The starting design is a 121-residue nanobody (VHH) set against a bacterial PIN-like protein of the DUF5615 family, with its CDR3 lying along one of the target's strands. All structures and binding outcomes here are computed; none has been measured.

Target sequence, possibly a single domain: MKLLLDQNLSFRFLDQLSARFPGSTQTRTAGLDRASDLQVWEYAKQNDLTVVTKDMDFYEIALARGIPPKIVWLRCGNVSNRYLLALLLKEADTIAAFIEEPESICLELP

Starting binder sequence: QVQLQESGGGLVQPGGSLRLSCAASGRTISGNDLSWFRQAPGKEREFVAVAIWRRDRTFYADSVQGRFTVSRDDAKNTVYLQMNSLKPEDTAVYYCAIVIVDERGFYRRYWGQGTQVTVSS

In silico complex, binder last:
Amino acid sequence: MKLLLDQNLSFRFLDQLSARFPGSTQTRTAGLDRASDLQVWEYAKQNDLTVVTKDMDFYEIALARGIPPKIVWLRCGNVSNRYLLALLLKEADTIAAFIEEPESICLELP
Amino acid sequence: QVQLQESGGGLVQPGGSLRLSCAASGRTISGNDLSWFRQAPGKEREFVAVAIWRRDRTFYADSVQGRFTVSRDDAKNTVYLQMNSLKPEDTAVYYCAIVIVDERGFYRRYWGQGTQVTVSS
């Protein structure tokens, strides 16, 4: 499945994620660097992307508008980009299982 | 396991009111987000309202804003939907839902059985 990384996640992750999540993108790369959360959510829906974010507001959008898209919510505070990339790679199987599971709307990591 | 049972649906004239109840068993609603959805014949299930526990916040679909009120009574383990100024367009099966987080961090939505609301003269 394909990921959409929000602005708080480095677009430099995309190469290292490509083996597990080919076709993934990031808001800056997708031309969404000034888009609202709702516009990002709508883009993800239209493009079959799973949103990866540190922002609780995406969970609230999912509660109101449903799935797709699904939300991966990173609740890790102020951590290094290296930590975030390692977390996503470590949890890649968990993220893949989450994307496939019916009725799951959000995955909280770590 | 959590089970949700809606009640309070029925036939009502346009402009009338109904109060739906959703009783939960097997799990407390305290600490969990609760919502109402509806599904009219031949349409997809659509969002109506949500009560977010963490921030004590509510949100409504534009089509029901100002007419419907979601509330919760944690002591009775029940969520309510007060529906006022009902319109024929509100005719649907109404479902309550709860979101529960498991040990993997999966926020999973569980649905009730539904209750029919019919608005017609």

Numbering is sequential along each chain rather than by an antibody scheme. Mutations are always in the binder, and target residues are labelled as such.

In CDR3, Gly105 and Tyr107 form backbone hydrogen bonds with the target strand spanning Ile105 to Glu108, while Phe106 rests on target Thr94, Ala97, Phe98, Glu101 and Leu107. CDR1 and CDR2 face a target helix: Asp33 hydrogen-bonds to target Tyr59, and Arg55 and Arg57 form salt bridges with target Glu60. Each design is compared with the reference, the best design up to that point.

Relative to the starting reference, Arg55Leu with Gly105Ser is predicted to leave complex formation unaffected. Leucine keeps the contact with target Met56 but cannot pair with target Glu60, and the bridge from Arg57 also disappears. Ser105 retains the backbone bond to target Glu108 and adds packing there. The CDR2 salt bridges appear dispensable, unless the new packing offsets their loss.

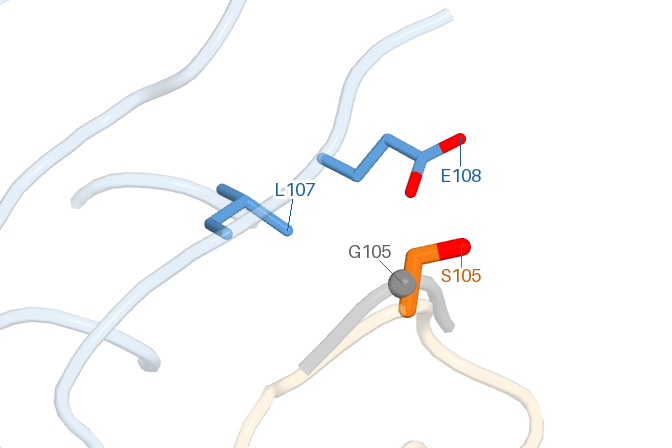
Gly105Ser beside target Leu107 and Glu108, with the old side chain in gray, the new one in orange and target residues in blue. Each close-up shows one of several predicted models, with close polar atoms joined by dashes; a bond that most other predictions lack is treated as absent in the text.

The predicted effect of Arg108Tyr with Arg109Ala on binding is neutral. The pose shifts: position 108 leaves target Glu101 and Glu103, and its tyrosine packs on target Leu63 and Ile105, taking over the hydrogen bond that Arg109 made to the backbone of target Leu63. Ala109 has no lasting contact, so one arrangement seems to substitute for another.

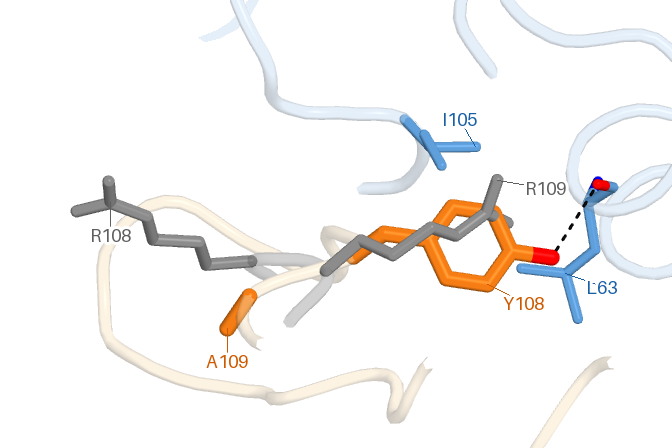
Arg108Tyr and Arg109Ala near target Leu63 and Ile105, with the old binder laid onto the new pose.

For Arg57His, Gly105Tyr and Tyr107Arg, the computed verdict is neutral for binding. His57 loses the bridge to target Glu60, while Tyr105 keeps its backbone bond and leans on target Glu108. Arg107 preserves the strand pairing and packing of the tyrosine, probably because it is long enough to cover the same surface. It gains a salt bridge with target Glu108, but also approaches the like-charged target Arg75.

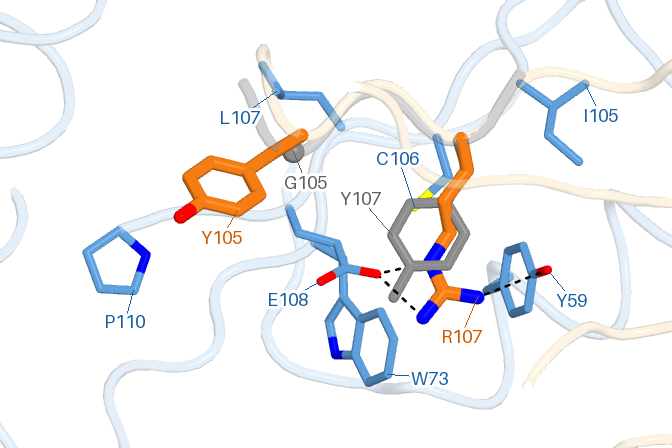
Tyr107Arg and Gly105Tyr with target Tyr59, Trp73 and the strand from Ile105 to Glu108.

Following Arg57Asp and Gly105Ser, the modelled complex is about equally stable. The binder's new aspartate cannot pair with target Glu60 and finds no other partner, while Ser105 again adds packing on target Glu108. Tolerance of a charge reversal suggests that binder position 57 contributes little.

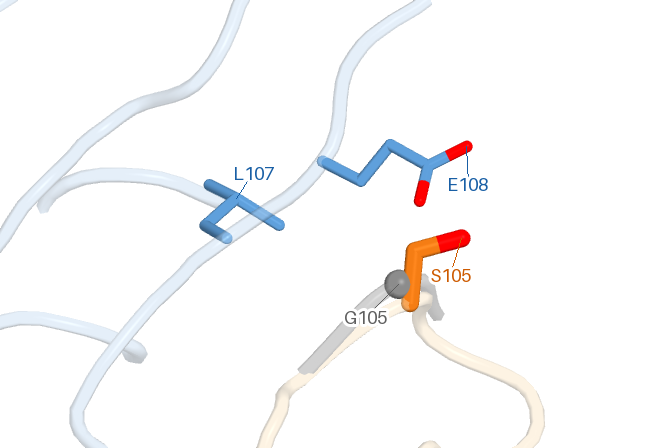
Gly105Ser next to target Leu107 and Glu108.

In the Asp33Tyr, Phe106Leu and Tyr107Leu design, the binder's predicted hold is far weaker. No reliable pose emerges, so the new contacts are unknown. The mutations remove both aromatic rings from the middle of CDR3 and put a bulky one where Asp33 met target Tyr59. Any of these could be responsible.

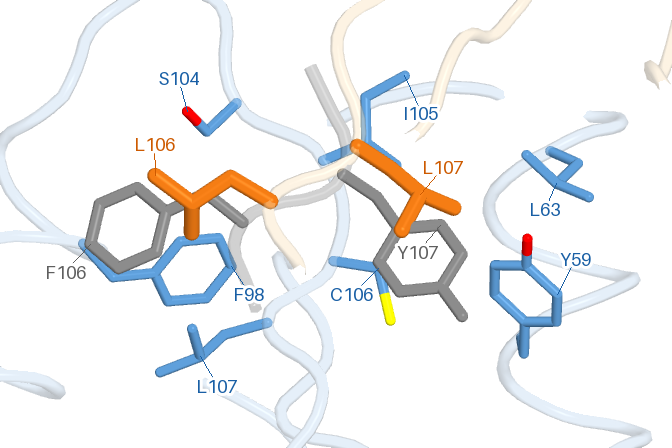
Tyr107Leu and Phe106Leu with target Tyr59, Phe98, Cys106 and Leu107.

Against the reference, Asp33Gly, Phe106Tyr and Tyr107Phe are predicted to disfavor complex formation. Gly33 loses the hydrogen bond to target Tyr59 and only grazes target Leu63. Tyr106 bonds to the backbone of target Phe98 but leaves target Thr94 and Ala97. Phe107 packs as before, without the hydroxyl that bonded to target Glu108. The aromatic swaps are conservative, which makes the missing aspartate a plausible cause.

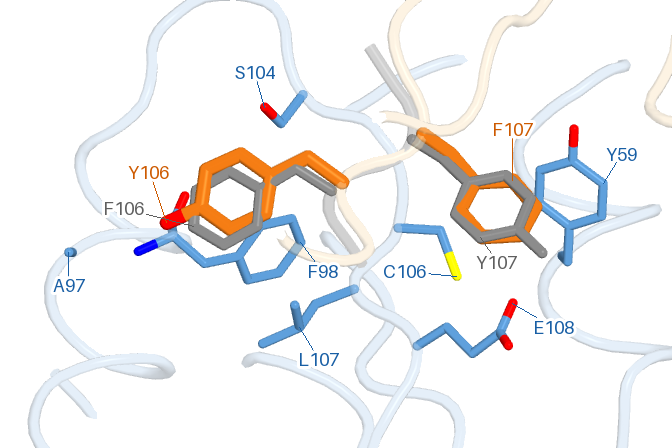
Tyr107Phe and Phe106Tyr with target Tyr59, Ala97, Phe98 and Glu108.

The computed effect of Asp33Glu, Arg54Thr and Tyr107Gly is a reduction in binding. Glu33 keeps the charge but loses the hydrogen bond to target Tyr59. Thr54 removes a positive charge from beside target Arg75, without rescuing the design. Gly107 still pairs with the strand but gives up all packing on target Tyr59, Trp73, Cys106 and Glu108, suggesting that backbone bonds alone may not suffice.

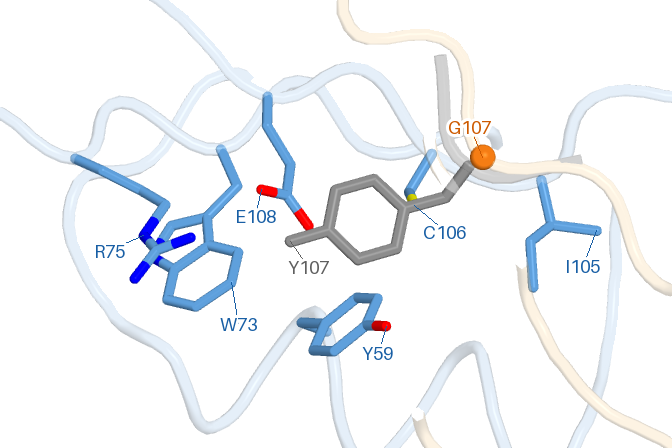
Tyr107Gly with target Tyr59, Trp73, Cys106 and Glu108.

Asp33Tyr, Arg55Lys and Gly105Pro together are predicted to be strongly destabilizing for binding. The model settles on no dependable pose. Proline lacks an amide hydrogen and restricts the backbone, so it could disrupt the pairing of Gly105 with target Glu108. Asp33Tyr, however, also appeared in the earlier design that lost its pose.

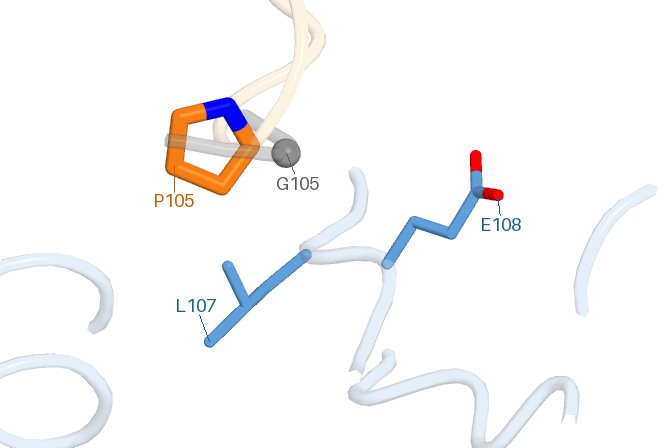
Gly105Pro beside target Leu107 and Glu108.

With Gly105Asp and Arg109Tyr, the complex is expected to be about as stable as the reference. Asp105 keeps the backbone bond and packs on target Glu108 despite their like charges. Tyr109 retains the backbone bond to target Glu103 and trades arginine's hydrogen bond for packing on target Leu63 and Ile105, nonpolar side chains that suit a ring.

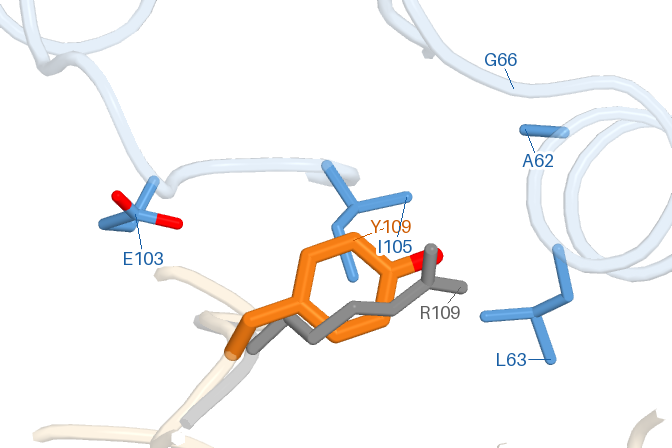
Arg109Tyr with target Leu63, Glu103 and Ile105.

In the Arg108Tyr and Arg109Asp design, the modelled hold on the target is weaker. The pose shifts, Tyr108 again moves onto target Leu63 and Ile105, and Asp109 loses the arginine's contacts. This differs from the neutral Arg108Tyr and Arg109Ala design only at position 109, which implicates the aspartate. A negative charge may be unwelcome near target Glu103, although no direct contact shows this.

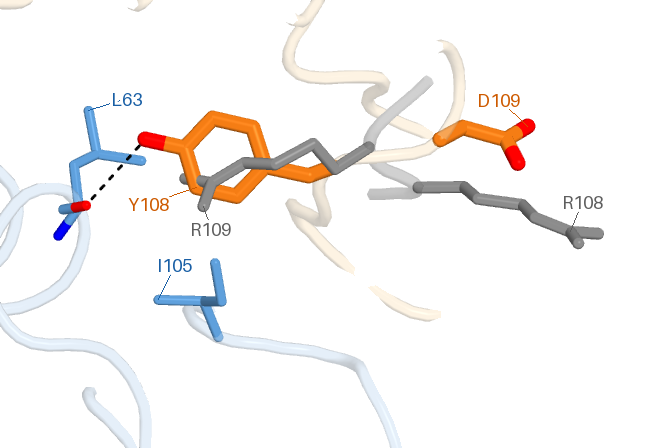
Arg108Tyr and Arg109Asp near target Leu63 and Ile105, with the old binder superposed on the new pose.

Relative to the reference, Val99Thr with Arg104His is predicted to favor complex formation. Position 99 moves its packing from target Ile105 to target Tyr59 and Leu63. Threonine is about the size of valine, and its hydroxyl may suit the partly polar surroundings of that tyrosine. His104 gives up the bridge to target Glu101 and only brushes target Leu107 and Glu108. Neither mutation is tested alone, and both carry forward into the new reference.

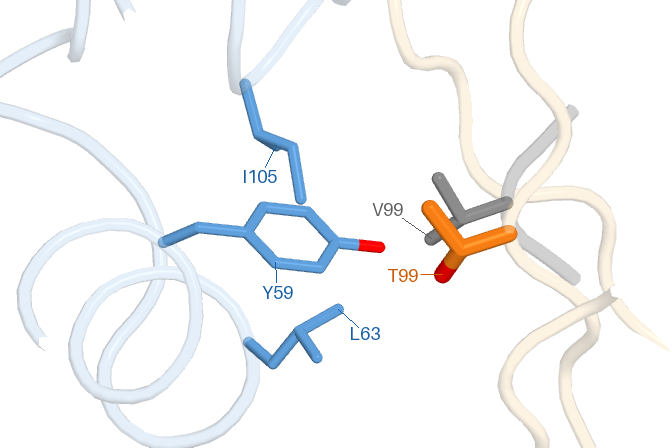
Val99Thr with target Tyr59, Leu63 and Ile105.

The predicted effect of Val101Lys, His104Arg and Arg109Pro on binding is an improvement. Val101 had no steady partner, whereas the longer, positive lysine packs against target Glu108 and forms a salt bridge. The restored Arg104 makes only glancing contacts. Pro109 exchanges contacts with target Leu63 for packing on target Ile105 and may stiffen the loop, while Arg108 switches its bridge from target Glu101 to Glu103. The credit cannot be divided, and this design becomes the reference.

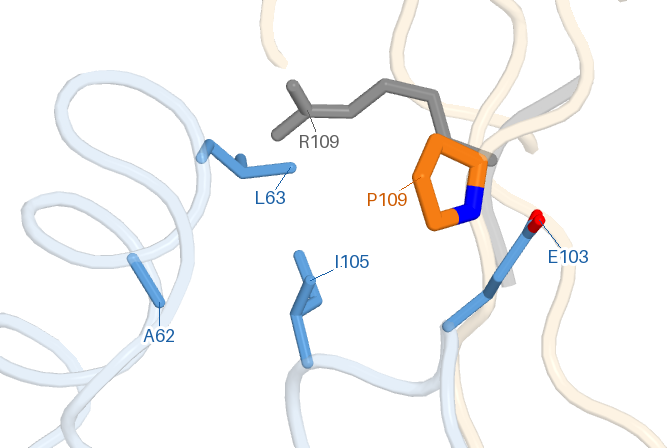
Arg109Pro with target Leu63, Glu103 and Ile105.

For Thr99Val, Tyr107Pro and Pro109Tyr, the computed verdict is strongly destabilizing. No credible pose is found. Val99 and Tyr109 were compatible with earlier complexes, so suspicion falls on Pro107, which cannot donate a backbone hydrogen bond to the target strand and lacks the tyrosine's reach.

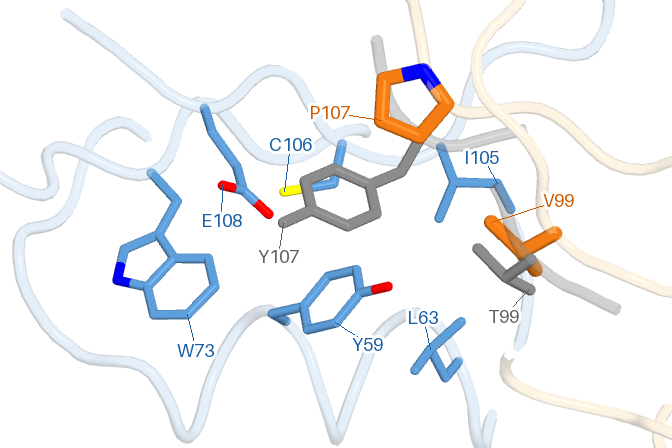
Tyr107Pro and Thr99Val with target Tyr59, Leu63, Ile105 and Cys106.

Following Arg104Ile and Gly105Val, the modelled complex is much less stable. Ile104 loses the arginine's light contacts, and Arg108 swings from target Glu103 back to Glu101. Val105 keeps the backbone bond and even adds packing on target Leu107 and Glu108, so the contacts do not explain a drop this large. Adjacent β-branched residues might strain the loop.

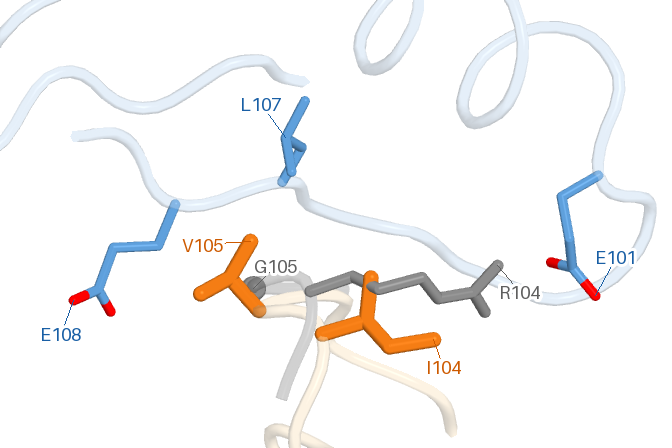
Gly105Val and Arg104Ile with target Glu101, Leu107 and Glu108.

In the Lys101Arg, Arg104Lys and Tyr107Lys design, the predicted hold is essentially unchanged. Arg101 keeps the bridge to target Glu108 and reaches the backbone of target Pro110, while Lys104 remains peripheral. Lys107 preserves the tyrosine's packing and strand pairing, hydrogen-bonds to target Tyr59 and bridges to target Glu108. As with arginine earlier, a long basic side chain seems able to replace the ring.

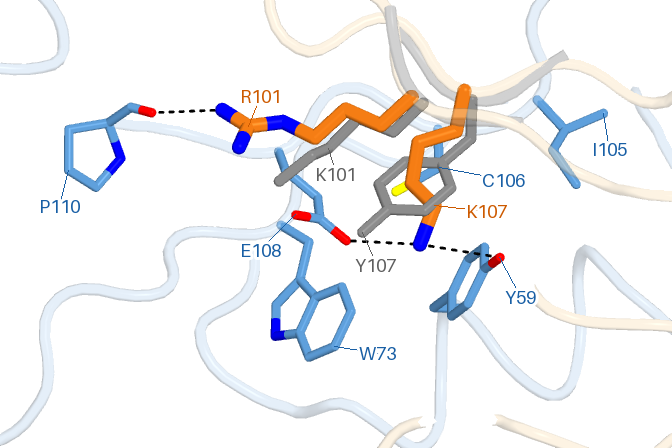
Tyr107Lys and Lys101Arg with target Tyr59, Cys106, Glu108 and Pro110.

Compared with the reference, Phe59Leu, Tyr107Lys and Pro109Gly are predicted to leave complex formation unaffected. The binder's Leu59 packs on target Glu60 as the phenylalanine did, and Lys107 repeats its contacts from the previous design. Gly109 gives up the packing on target Ile105, so the proline appears inessential, at least alongside these mutations.

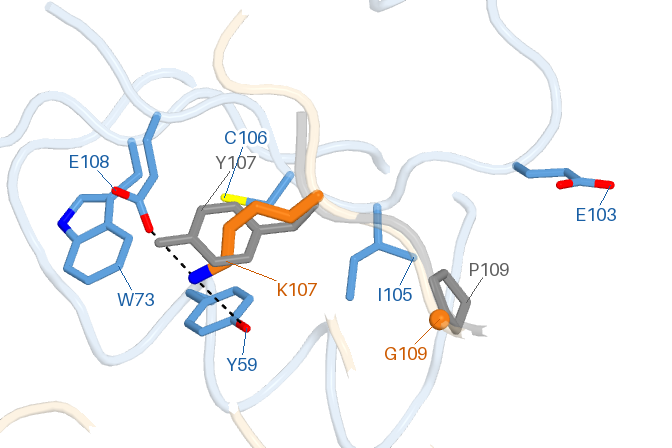
Tyr107Lys and Pro109Gly with target Tyr59, Ile105, Cys106 and Glu108.

The computed effect of Lys101Arg with Phe106Tyr on binding is neutral. Arginine maintains the salt bridge with target Glu108. Tyr106 loses touch with target Ala97 but keeps the remaining packing, and its hydroxyl bonds to the backbone of target Phe98. This pocket seems to accept either ring.

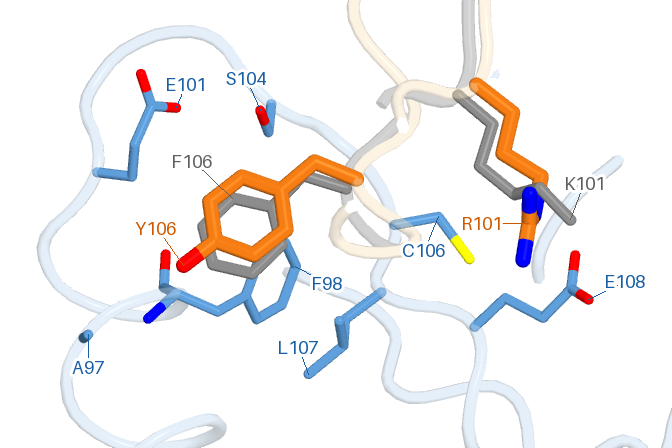
Phe106Tyr and Lys101Arg with target Ala97, Phe98, Leu107 and Glu108.

Arg57Gln with Tyr107Phe is predicted to be neutral for binding. Gln57 drops the bridge to target Glu60. Phe107 loses contact with target Glu108 but packs on target Tyr59, Trp73 and Cys106 and keeps the strand pairing, so the hydroxyl appears optional. With both aromatic swaps now tolerated separately, Asp33Gly is the likelier cause of the earlier loss, though the reference has since changed.

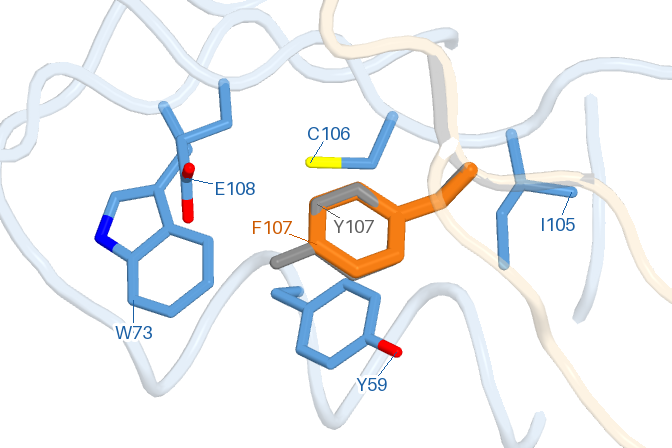
Tyr107Phe with target Tyr59, Trp73, Cys106 and Glu108.

After Asp33His and Arg104Tyr, the complex is predicted to be much less stable. His33 retains the hydrogen bond to target Tyr59 and the packing on target Tyr59 and Leu63. Tyr104 only skims target Leu107 and Glu108, and Arg108 again exchanges target Glu103 for Glu101. These modest changes leave the size of the loss unexplained, and either mutation could be the cause.

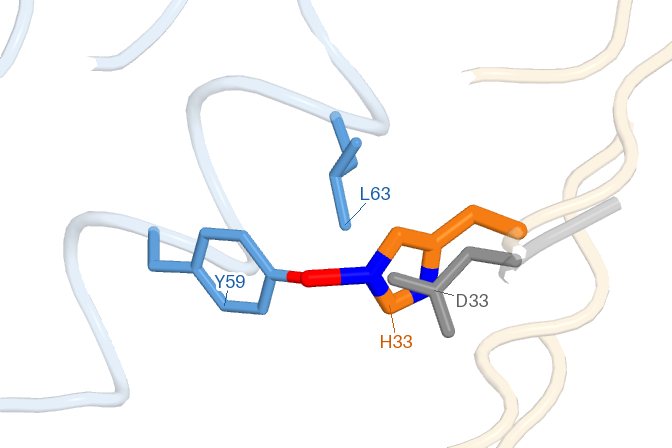
Asp33His with target Tyr59 and Leu63.

The best design overall comes from Val101Lys, His104Arg and Arg109Pro. It differs from the start by Val99Thr, Val101Lys and Arg109Pro, has a confidently modelled interface, and is predicted to bind better than the starting design.

Final binder sequence: QVQLQESGGGLVQPGGSLRLSCAASGRTISGNDLSWFRQAPGKEREFVAVAIWRRDRTFYADSVQGRFTVSRDDAKNTVYLQMNSLKPEDTAVYYCAITIKDERGFYRPYWGQGTQVTVSS

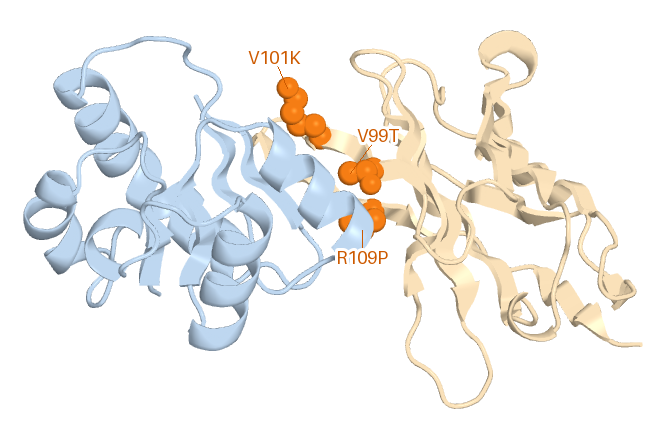
The whole final complex, with the target in pale blue, the binder in pale orange and side chains that differ from the start as orange spheres.

The predictions favor a binder whose CDR3 pairs with the target strand from Ile105 to Glu108 through the backbone of binder positions 105 and 107. Position 107 suits an aromatic or long basic side chain that covers target Tyr59 and Cys106, and position 106 suits phenylalanine or tyrosine against target Phe98 and Leu107. Position 105 accepts glycine, serine, aspartate or tyrosine. Around this core, the favored combination has Thr99 on target Leu63, lysine or arginine at binder position 101 facing target Glu108, and Pro109 on target Ile105. Asp33 is best kept beside target Tyr59, since every design replacing it fares worse, though always with other mutations present. The CDR2 salt bridges to target Glu60 appear optional.

The predictions argue against aspartate at binder position 109. Less certainly, because these mutations only occur in combinations, they disfavor proline at 105 or 107, glycine or leucine at 107, leucine at 106, valine at 105, and isoleucine or tyrosine at 104.